The target is a bacterial 4-fold beta flower domain-containing protein.

Target sequence: METILYNKKGEPVAYLTSDFRETIYLWEGVPVGYMHEGEHVYGINGRHLGWFKDDIFYNNEGERIGFTFSTCPVSVAKRPAKGNKSFADEPRPRWSVPPSPNFGFKIAEGELSDLLKEGLVSRQKKYPGKEEPHEKKS

Starting nanobody, numbered sequentially along the chain: QVQLQESGGGLVQAGGSLRLSCAASGNIDSNWNFGWYRQAPGKEREFVAGIDWRGTYYADSVKGRFTISRDNAKNTVYLQMNSLKPEDTAVYYCAALHSSSTTAYWGQGTQVTVSS

The predicted pose of the binder on its target:
Amino acid sequence: METILYNKKGEPVAYLTSDFRETIYLWEGVPVGYMHEGEHVYGINGRHLGWFKDDIFYNNEGERIGFTFSTCPVSVAKRPAKGNKSFADEPRPRWSVPPSPNFGFKIAEGELSDLLKEGLVSRQKKYPGKEEPHEKKS
Amino acid sequence: QVQLQESGGGLVQAGGSLRLSCAASGNIDSNWNFGWYRQAPGKEREFVAGIDWRGTYYADSVKGRFTISRDNAKNTVYLQMNSLKPEDTAVYYCAALHSSSTTAYWGQGTQVTVSS
Repeated sequence: METILYNKKGEPVAYLTSDFRETIYLWEGVPVGYMHEGEHVYGINGRHLGWFKDDIFYNNEGERIGFTFSTCPVSVAKRPAKGNKSFADEPRPRWSVPPSPNFGFKIAEGELSDLLKEGLVSRQKKYPGKEEPHEKKS
Repeated sequence: QVQLQESGGGLVQAGGSLRLSCAASGNIDSNWNFGWYRQAPGKEREFVAGIDWRGTYYADSVKGRFTISRDNAKNTVYLQMNSLKPEDTAVYYCAALHSSSTTAYWGQGTQVTVSS
């Protein structure tokens, strides 16, 4: 059994599996995150991506960014064939849970797929000693 | 806990106007946010308008025609619906959410019918 995650345009972007890990895959089959303790969404890289509560995915600002069939603000699009699932890396240690935001009606300006991709494990750089600045600002 | 009662629905000619009211009771303060949703027969429930601490929000299909507002003294939320079209025909539901929660309280709905 899978839960489909739609963006604000009603397009299927990702799905949450009902297996023991509760892994979230992009539609093309790339694992990006997982559910933790019923409401937290973590990236495979251990970063907190947001909150999945009452069938709405909220970013860490409390803005609505992803939806299920029952909560999508528009009619959902026809679902294309999914891509083949890639093997999921072992999740990295979780970062601290950020403070719970106030939850409201605002739909995020950002894209659900872009937020979910922030959960990908960074590859080691060819140039040892450099870290991506992006990872230090969350 | 919060209880919601919608009123103001009815039959109206295309091009006409209606104002829906949603009376809220219980422990309501500035941390409570409200929305209007609608469901037409055979269709999915859809978001219409919302009001929270950041402002007001509207579905594209109603922008410029509908206005959400609230009167905190009366604990009442309004949906002013102008330039009504037959496709606005639906049961309209009020929803309330505390800003620290995502669980909505729902009213029982009020029917709006727009005749051509």

All structures here, and all calls on whether an edit helps or hurts binding, are computed rather than measured.

## Step 1: W53L, R54K, Y57S

All three edits fall in the binder's CDR2 loop. W53 rests against the target's N102, F103 and G104, R54 hydrogen-bonds to the backbone of target E61, and Y57 lies against target F105 and K106.

The variant is predicted to gain affinity and becomes the current lead. L53 has no stable contact, K54 keeps the E61 bond, and S57 bonds to the backbone of target I107. Elsewhere, binder N33 picks up target F103 and G104, and binder Y37 bonds to target R64. Trimming two aromatics may let the surfaces settle closer, though no single edit can take the credit.

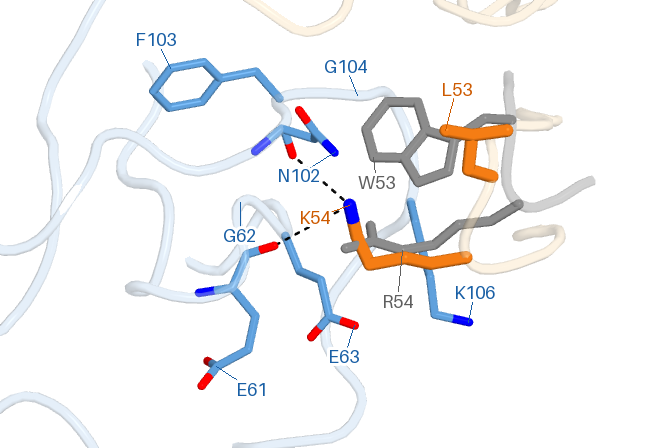
R54K and W53L, with old side chains in gray and new ones in orange, near target E61, N102, F103 and G104 in blue. The close-ups each come from a single predicted structure, whose polar contacts are dashed; the description keeps to bonds found in a majority of the models.

## Step 2: F34Y

This edit adds a hydroxyl to F34, a CDR1 residue that only grazes target F105.

The F34Y variant is modelled as a better binder than the current lead and replaces it. Y34 still only grazes F105, and binder N33 loses its contact with that ring, so the contacts don't explain the gain.

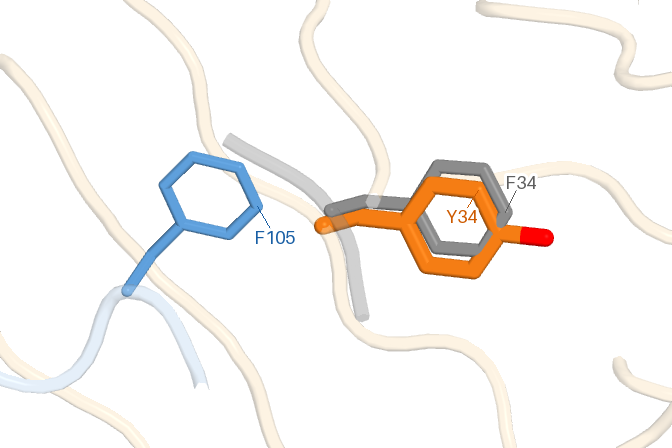
F34Y beside target F105.

## Step 3: L53I, K54L, S100H

In CDR2, L53 brushes target N102, while K54 hydrogen-bonds to the target backbone at E61 and N102. S100, in CDR3, lightly touches target F103.

Together, these edits are predicted to strongly disfavor binding, and they are dropped. The variant has no reliable placement on the target. Leucine cannot make lysine's side-chain hydrogen bonds, which is one plausible cause.

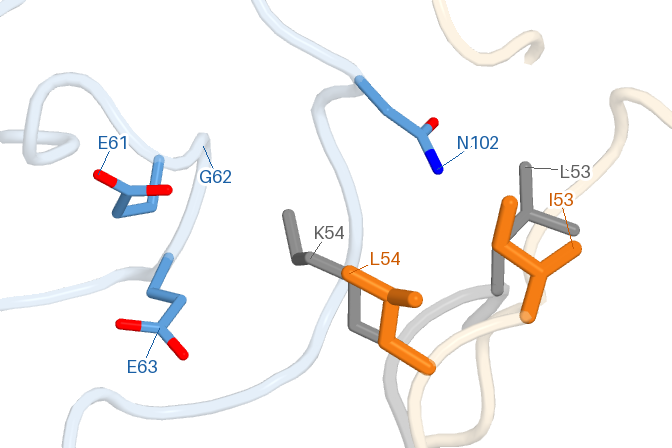
K54L and L53I near target E61, G62, E63 and N102.

## Step 4: D52R, T103D

D52R reverses a charge in CDR2, where D52 skims target G104 and K106. T103D adds a charge in CDR3, where T103 just reaches target D54.

The prediction flags a large affinity loss, so the current lead stays. No dependable bound structure emerges, but charge repulsion is a reasonable guess: arginine would sit near the target's positive K106, and aspartate near its negative D54.

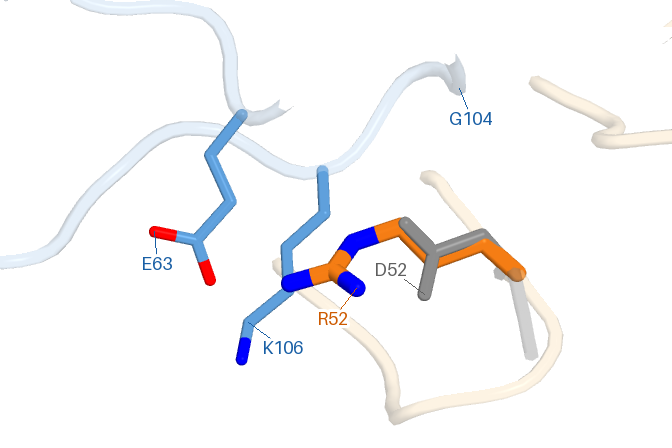
D52R, overlaid on the earlier design's pose, with target E63, G104 and K106.

## Step 5: Y34W, A104L

Y34 in CDR1 and A104 in CDR3 each make glancing contact with target F105, and both edits add bulk.

Computed affinity after the pair is sharply reduced, and neither is kept. The modelled complex is too uncertain to read contacts from. The larger side chains may crowd the space around F105.

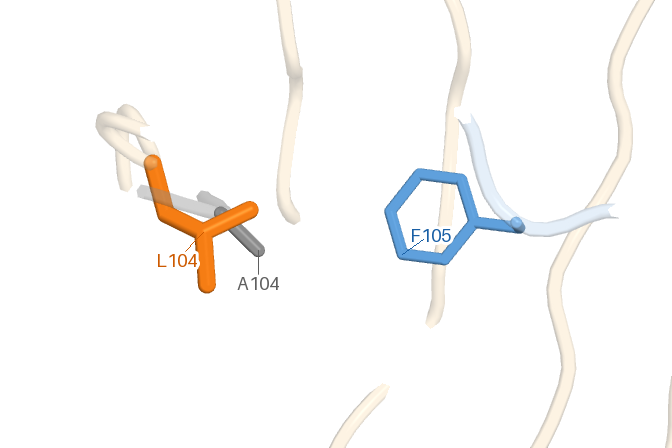
A104L next to target F105.

## Step 6: D29N, Y34F, S57Y

D29N neutralizes a CDR1 residue with no lasting target contact, and the other edits restore starting residues. Y34 is at the fringe of target F105, while S57 lies against target K106 and bonds to the I107 backbone.

This variant is expected to lose much of its affinity and is set aside. It finds no convincing binding position. Undoing F34Y probably contributes, since that edit helped on its own, and tyrosine at 57 would likely forfeit serine's hydrogen bond.

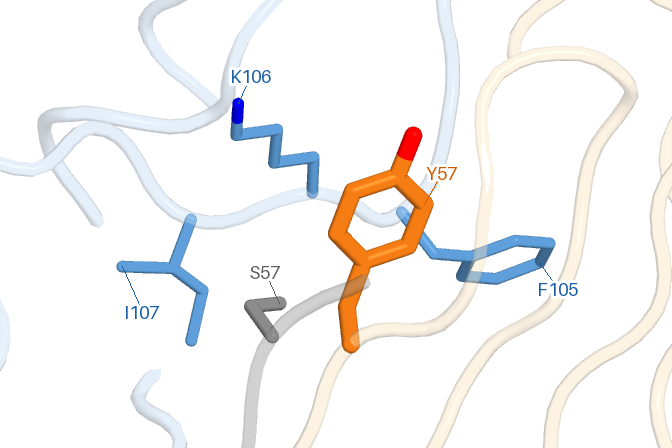
S57Y with target F105, K106 and I107.

## Step 7: L53V, T102S, T103S

Each edit shortens a side chain. In CDR3, T102 nestles among target K53, D54, Y58 and F103 and hydrogen-bonds to D54. Binder L53 and T103 make only light contact, with target N102 and D54 respectively.

The variant is modelled as a far worse binder than the current lead, with no trustworthy fit to inspect. Serine keeps threonine's hydroxyl but lacks its methyl group, so lost packing at 102 is a suspect, though the other edits could matter too.

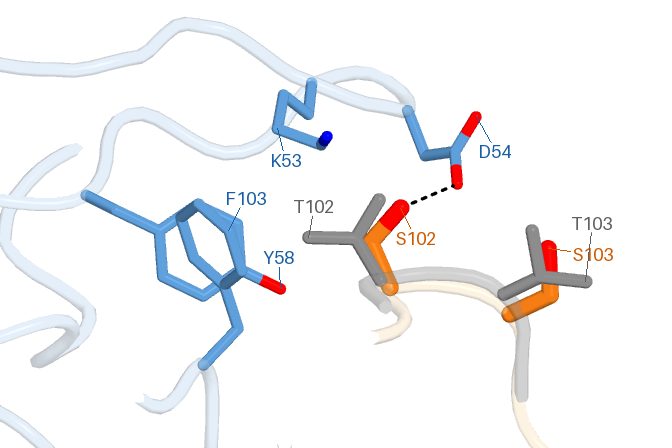
T102S and T103S among target K53, D54, Y58 and F103.

## Step 8: Y34V, S99I, T102F

Binder Y34 grazes target F105. In CDR3, S99 leans on target N102 and pairs backbone to backbone with F103, while T102 fills its niche beside target D54 and Y58.

In the prediction, this combination weighs heavily against binding, and it is discarded. Its contacts cannot be assigned with confidence. Phenylalanine cannot make the D54 hydrogen bond and may be too large, while branched isoleucine could disturb the backbone pairing.

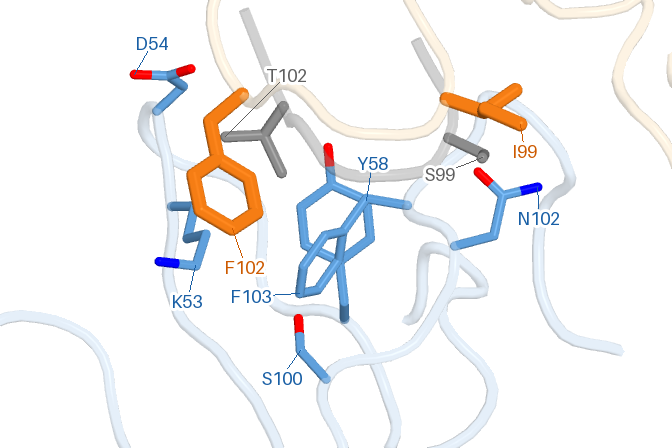
T102F and S99I with target K53, D54, Y58, N102 and F103.

## Step 9: G50E

G50, at the start of CDR2, has marginal contact with target F105. The edit gives it a long, negatively charged side chain.

G50E is flagged for a steep drop in predicted affinity and is not carried forward. There is no credible docked arrangement, but here the loss belongs to one edit. Glutamate probably lacks room, or pays a price for burying its charge beside the F105 ring.

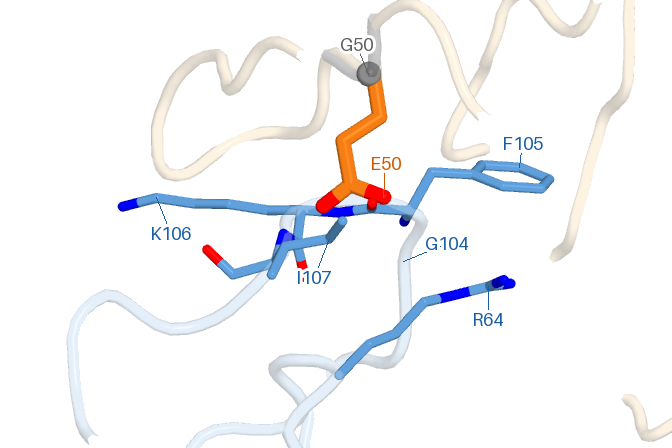
G50E, overlaid on the earlier design's pose, with target R64, F105, K106 and I107.

## Step 10: K54R, T102I

Binder K54 bonds to the target backbone at E61 and N102. Binder T102 sits against target K53, Y58 and F103 and bonds to D54.

Expected affinity after these edits is much lower, leaving the current lead in place and the variant's geometry unresolved. Arginine at 54 reaches E61 in the starting design, so suspicion falls more on T102I, which keeps threonine's branching but removes its hydroxyl.

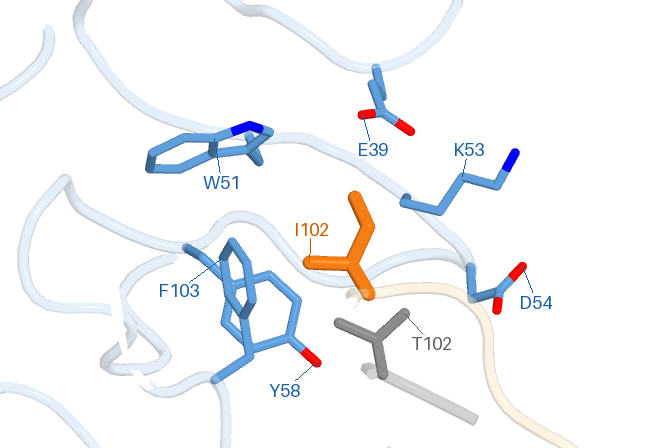
T102I surrounded by target W51, K53, D54, Y58 and F103.

## Step 11: G35V, A96G, S100N

G35 in CDR1 and A96 in CDR3 both lie at the edge of target F105, and binder S100 brushes target F103.

The variant is predicted to lose a great deal of affinity, so it goes no further. No clear binding mode appears. Valine might intrude on the space for F105, and glycine might loosen the base of CDR3, but the effects cannot be separated.

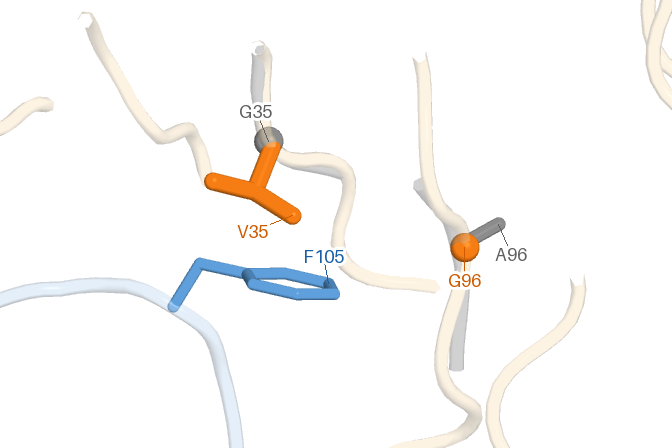
G35V and A96G, overlaid on the earlier design's pose, beside target F105.

## Step 12: A96L, S100W

Two small CDR3 residues become large and hydrophobic. A96 only just meets target F105, and S100 only just meets target F103.

This variant is computed to bind far more weakly than the current lead. Its position on the target is uncertain, so crowding is only an inference. A light contact need not mean that there is an empty pocket to fill.

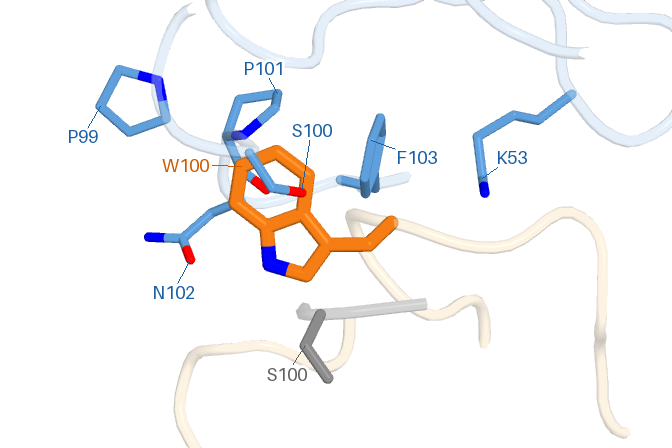
S100W, overlaid on the earlier design's pose, near target K53, P101, N102 and F103.

## Step 13: S57F, A96P

Binder S57 contacts target K106 and hydrogen-bonds to the I107 backbone, while binder A96 skirts target F105.

The pair is predicted to work strongly against binding and is dropped, with no reliable complex to examine. Phenylalanine has no hydroxyl to offer I107, and proline may distort the backbone leading into CDR3.

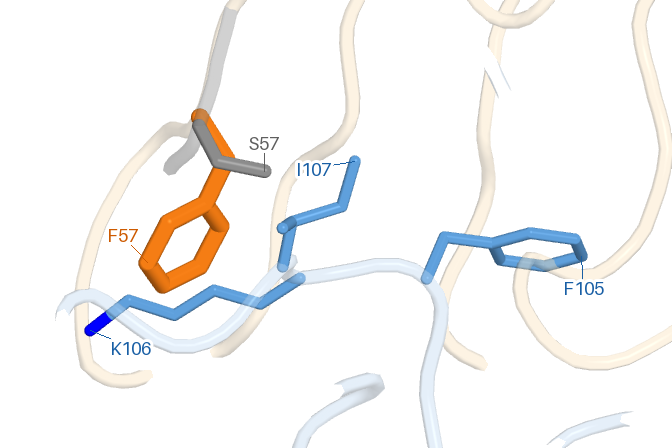
S57F, overlaid on the earlier design's pose, with target F105, K106 and I107.

## Step 14: S99G, A104E

Both edits are in CDR3. S99 rests on target N102 and shares a backbone hydrogen bond with F103, while A104 makes faint contact with target F105.

The prediction flags an affinity gain, and this variant becomes the current lead. E104 forms a salt bridge with target R64 and lies against F105. G99 gives up the N102 contact but keeps the backbone bond. Binder N33 now bonds to target N102, and binder D52 meets F105. The new charge pair is an appealing explanation, although glycine's flexibility may also help.

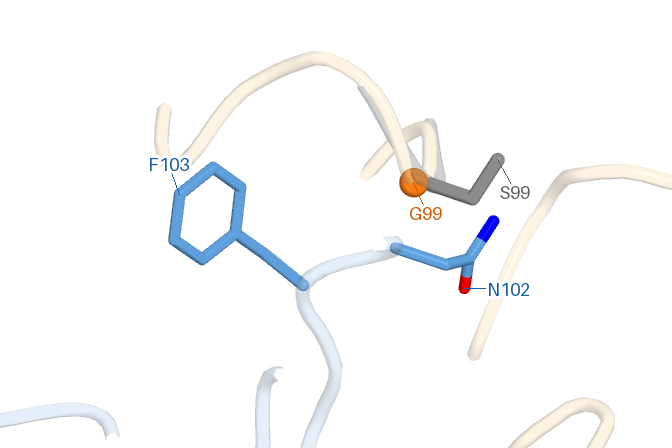
S99G beside target N102 and F103.

## Step 15: Y34R, G35N, T102R

The CDR1 neighbors Y34 and G35 both skim target F105. Binder T102 touches target K53, Y58 and F103 and bonds to D54.

Modelled affinity after these edits falls steeply, and the current lead stands. The variant has no well-defined bound position. Arginine at 102 could in principle pair with D54, but may be too long for the niche, and the polar CDR1 replacements may suit F105 poorly.

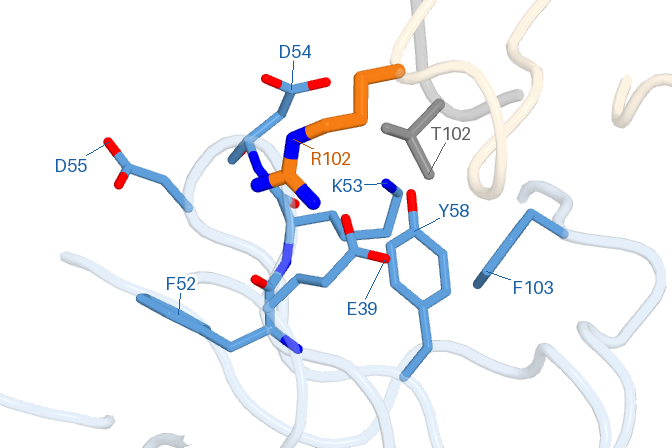
T102R, overlaid on the earlier design's pose, among target K53, D54, D55, Y58 and F103.

## Step 16: Y34W, L97Y

L97, in CDR3, presses against both F103 and F105 of the target, while binder Y34 just reaches F105. Both edits introduce larger, aromatic side chains.

The variant is expected to lose affinity by a wide margin and is not kept. Its interface cannot be placed reliably. Tyrosine may overfill the spot that leucine occupies, but Y34W also appears in the loss at step 5 and could be responsible.

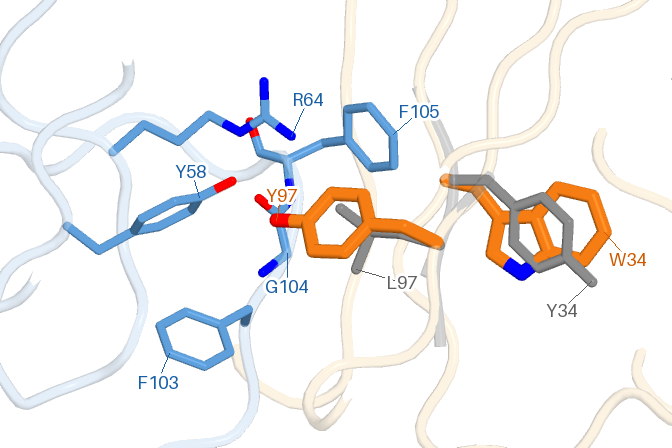
L97Y and Y34W, overlaid on the earlier design's pose, with target Y58, R64, F103 and F105.

## The final design

The best design comes from step 14. It carries F34Y, W53L, R54K, Y57S, S99G and A104E, has a confidently modelled interface, and is predicted to bind far better than the start.

Final sequence: QVQLQESGGGLVQAGGSLRLSCAASGNIDSNWNYGWYRQAPGKEREFVAGIDLKGTSYADSVKGRFTISRDNAKNTVYLQMNSLKPEDTAVYYCAALHGSSTTEYWGQGTQVTVSS

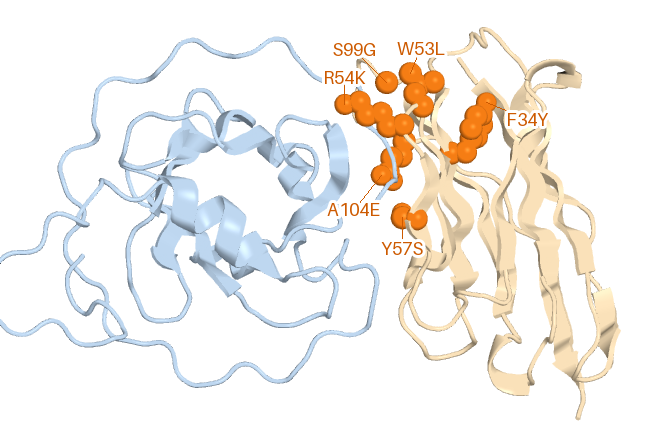
The final complex, with the target in pale blue, the binder in pale orange and side chains that differ from the start as orange spheres.

## What this target wants

The predictions favor a binder that fits closely around the target loop from N102 to I107. Target F105 is the centerpiece, surrounded by binder Y37, D52, A95, L97 and E104. Small or polar binder residues, namely N33, D52, S57 and G99, hydrogen-bond to the loop's backbone. Tyrosine is preferred to phenylalanine at binder position 34, for reasons that remain unclear.

Around that core, the favored design meets target R64 with a negative charge from E104 and a hydrogen bond from Y37. Binder T102 offers both compact packing and a hydrogen bond to target D54. In the framework, E44 rests on target F69, and F47 engages target P73 and I107.

The predictions argue directly against glutamate at binder position 50. The other warnings come from combined edits and are less certain: avoid replacing T102, putting an aromatic at 57, adding hydrophobic bulk around target F103 and F105, or placing like charges next to target D54 and K106.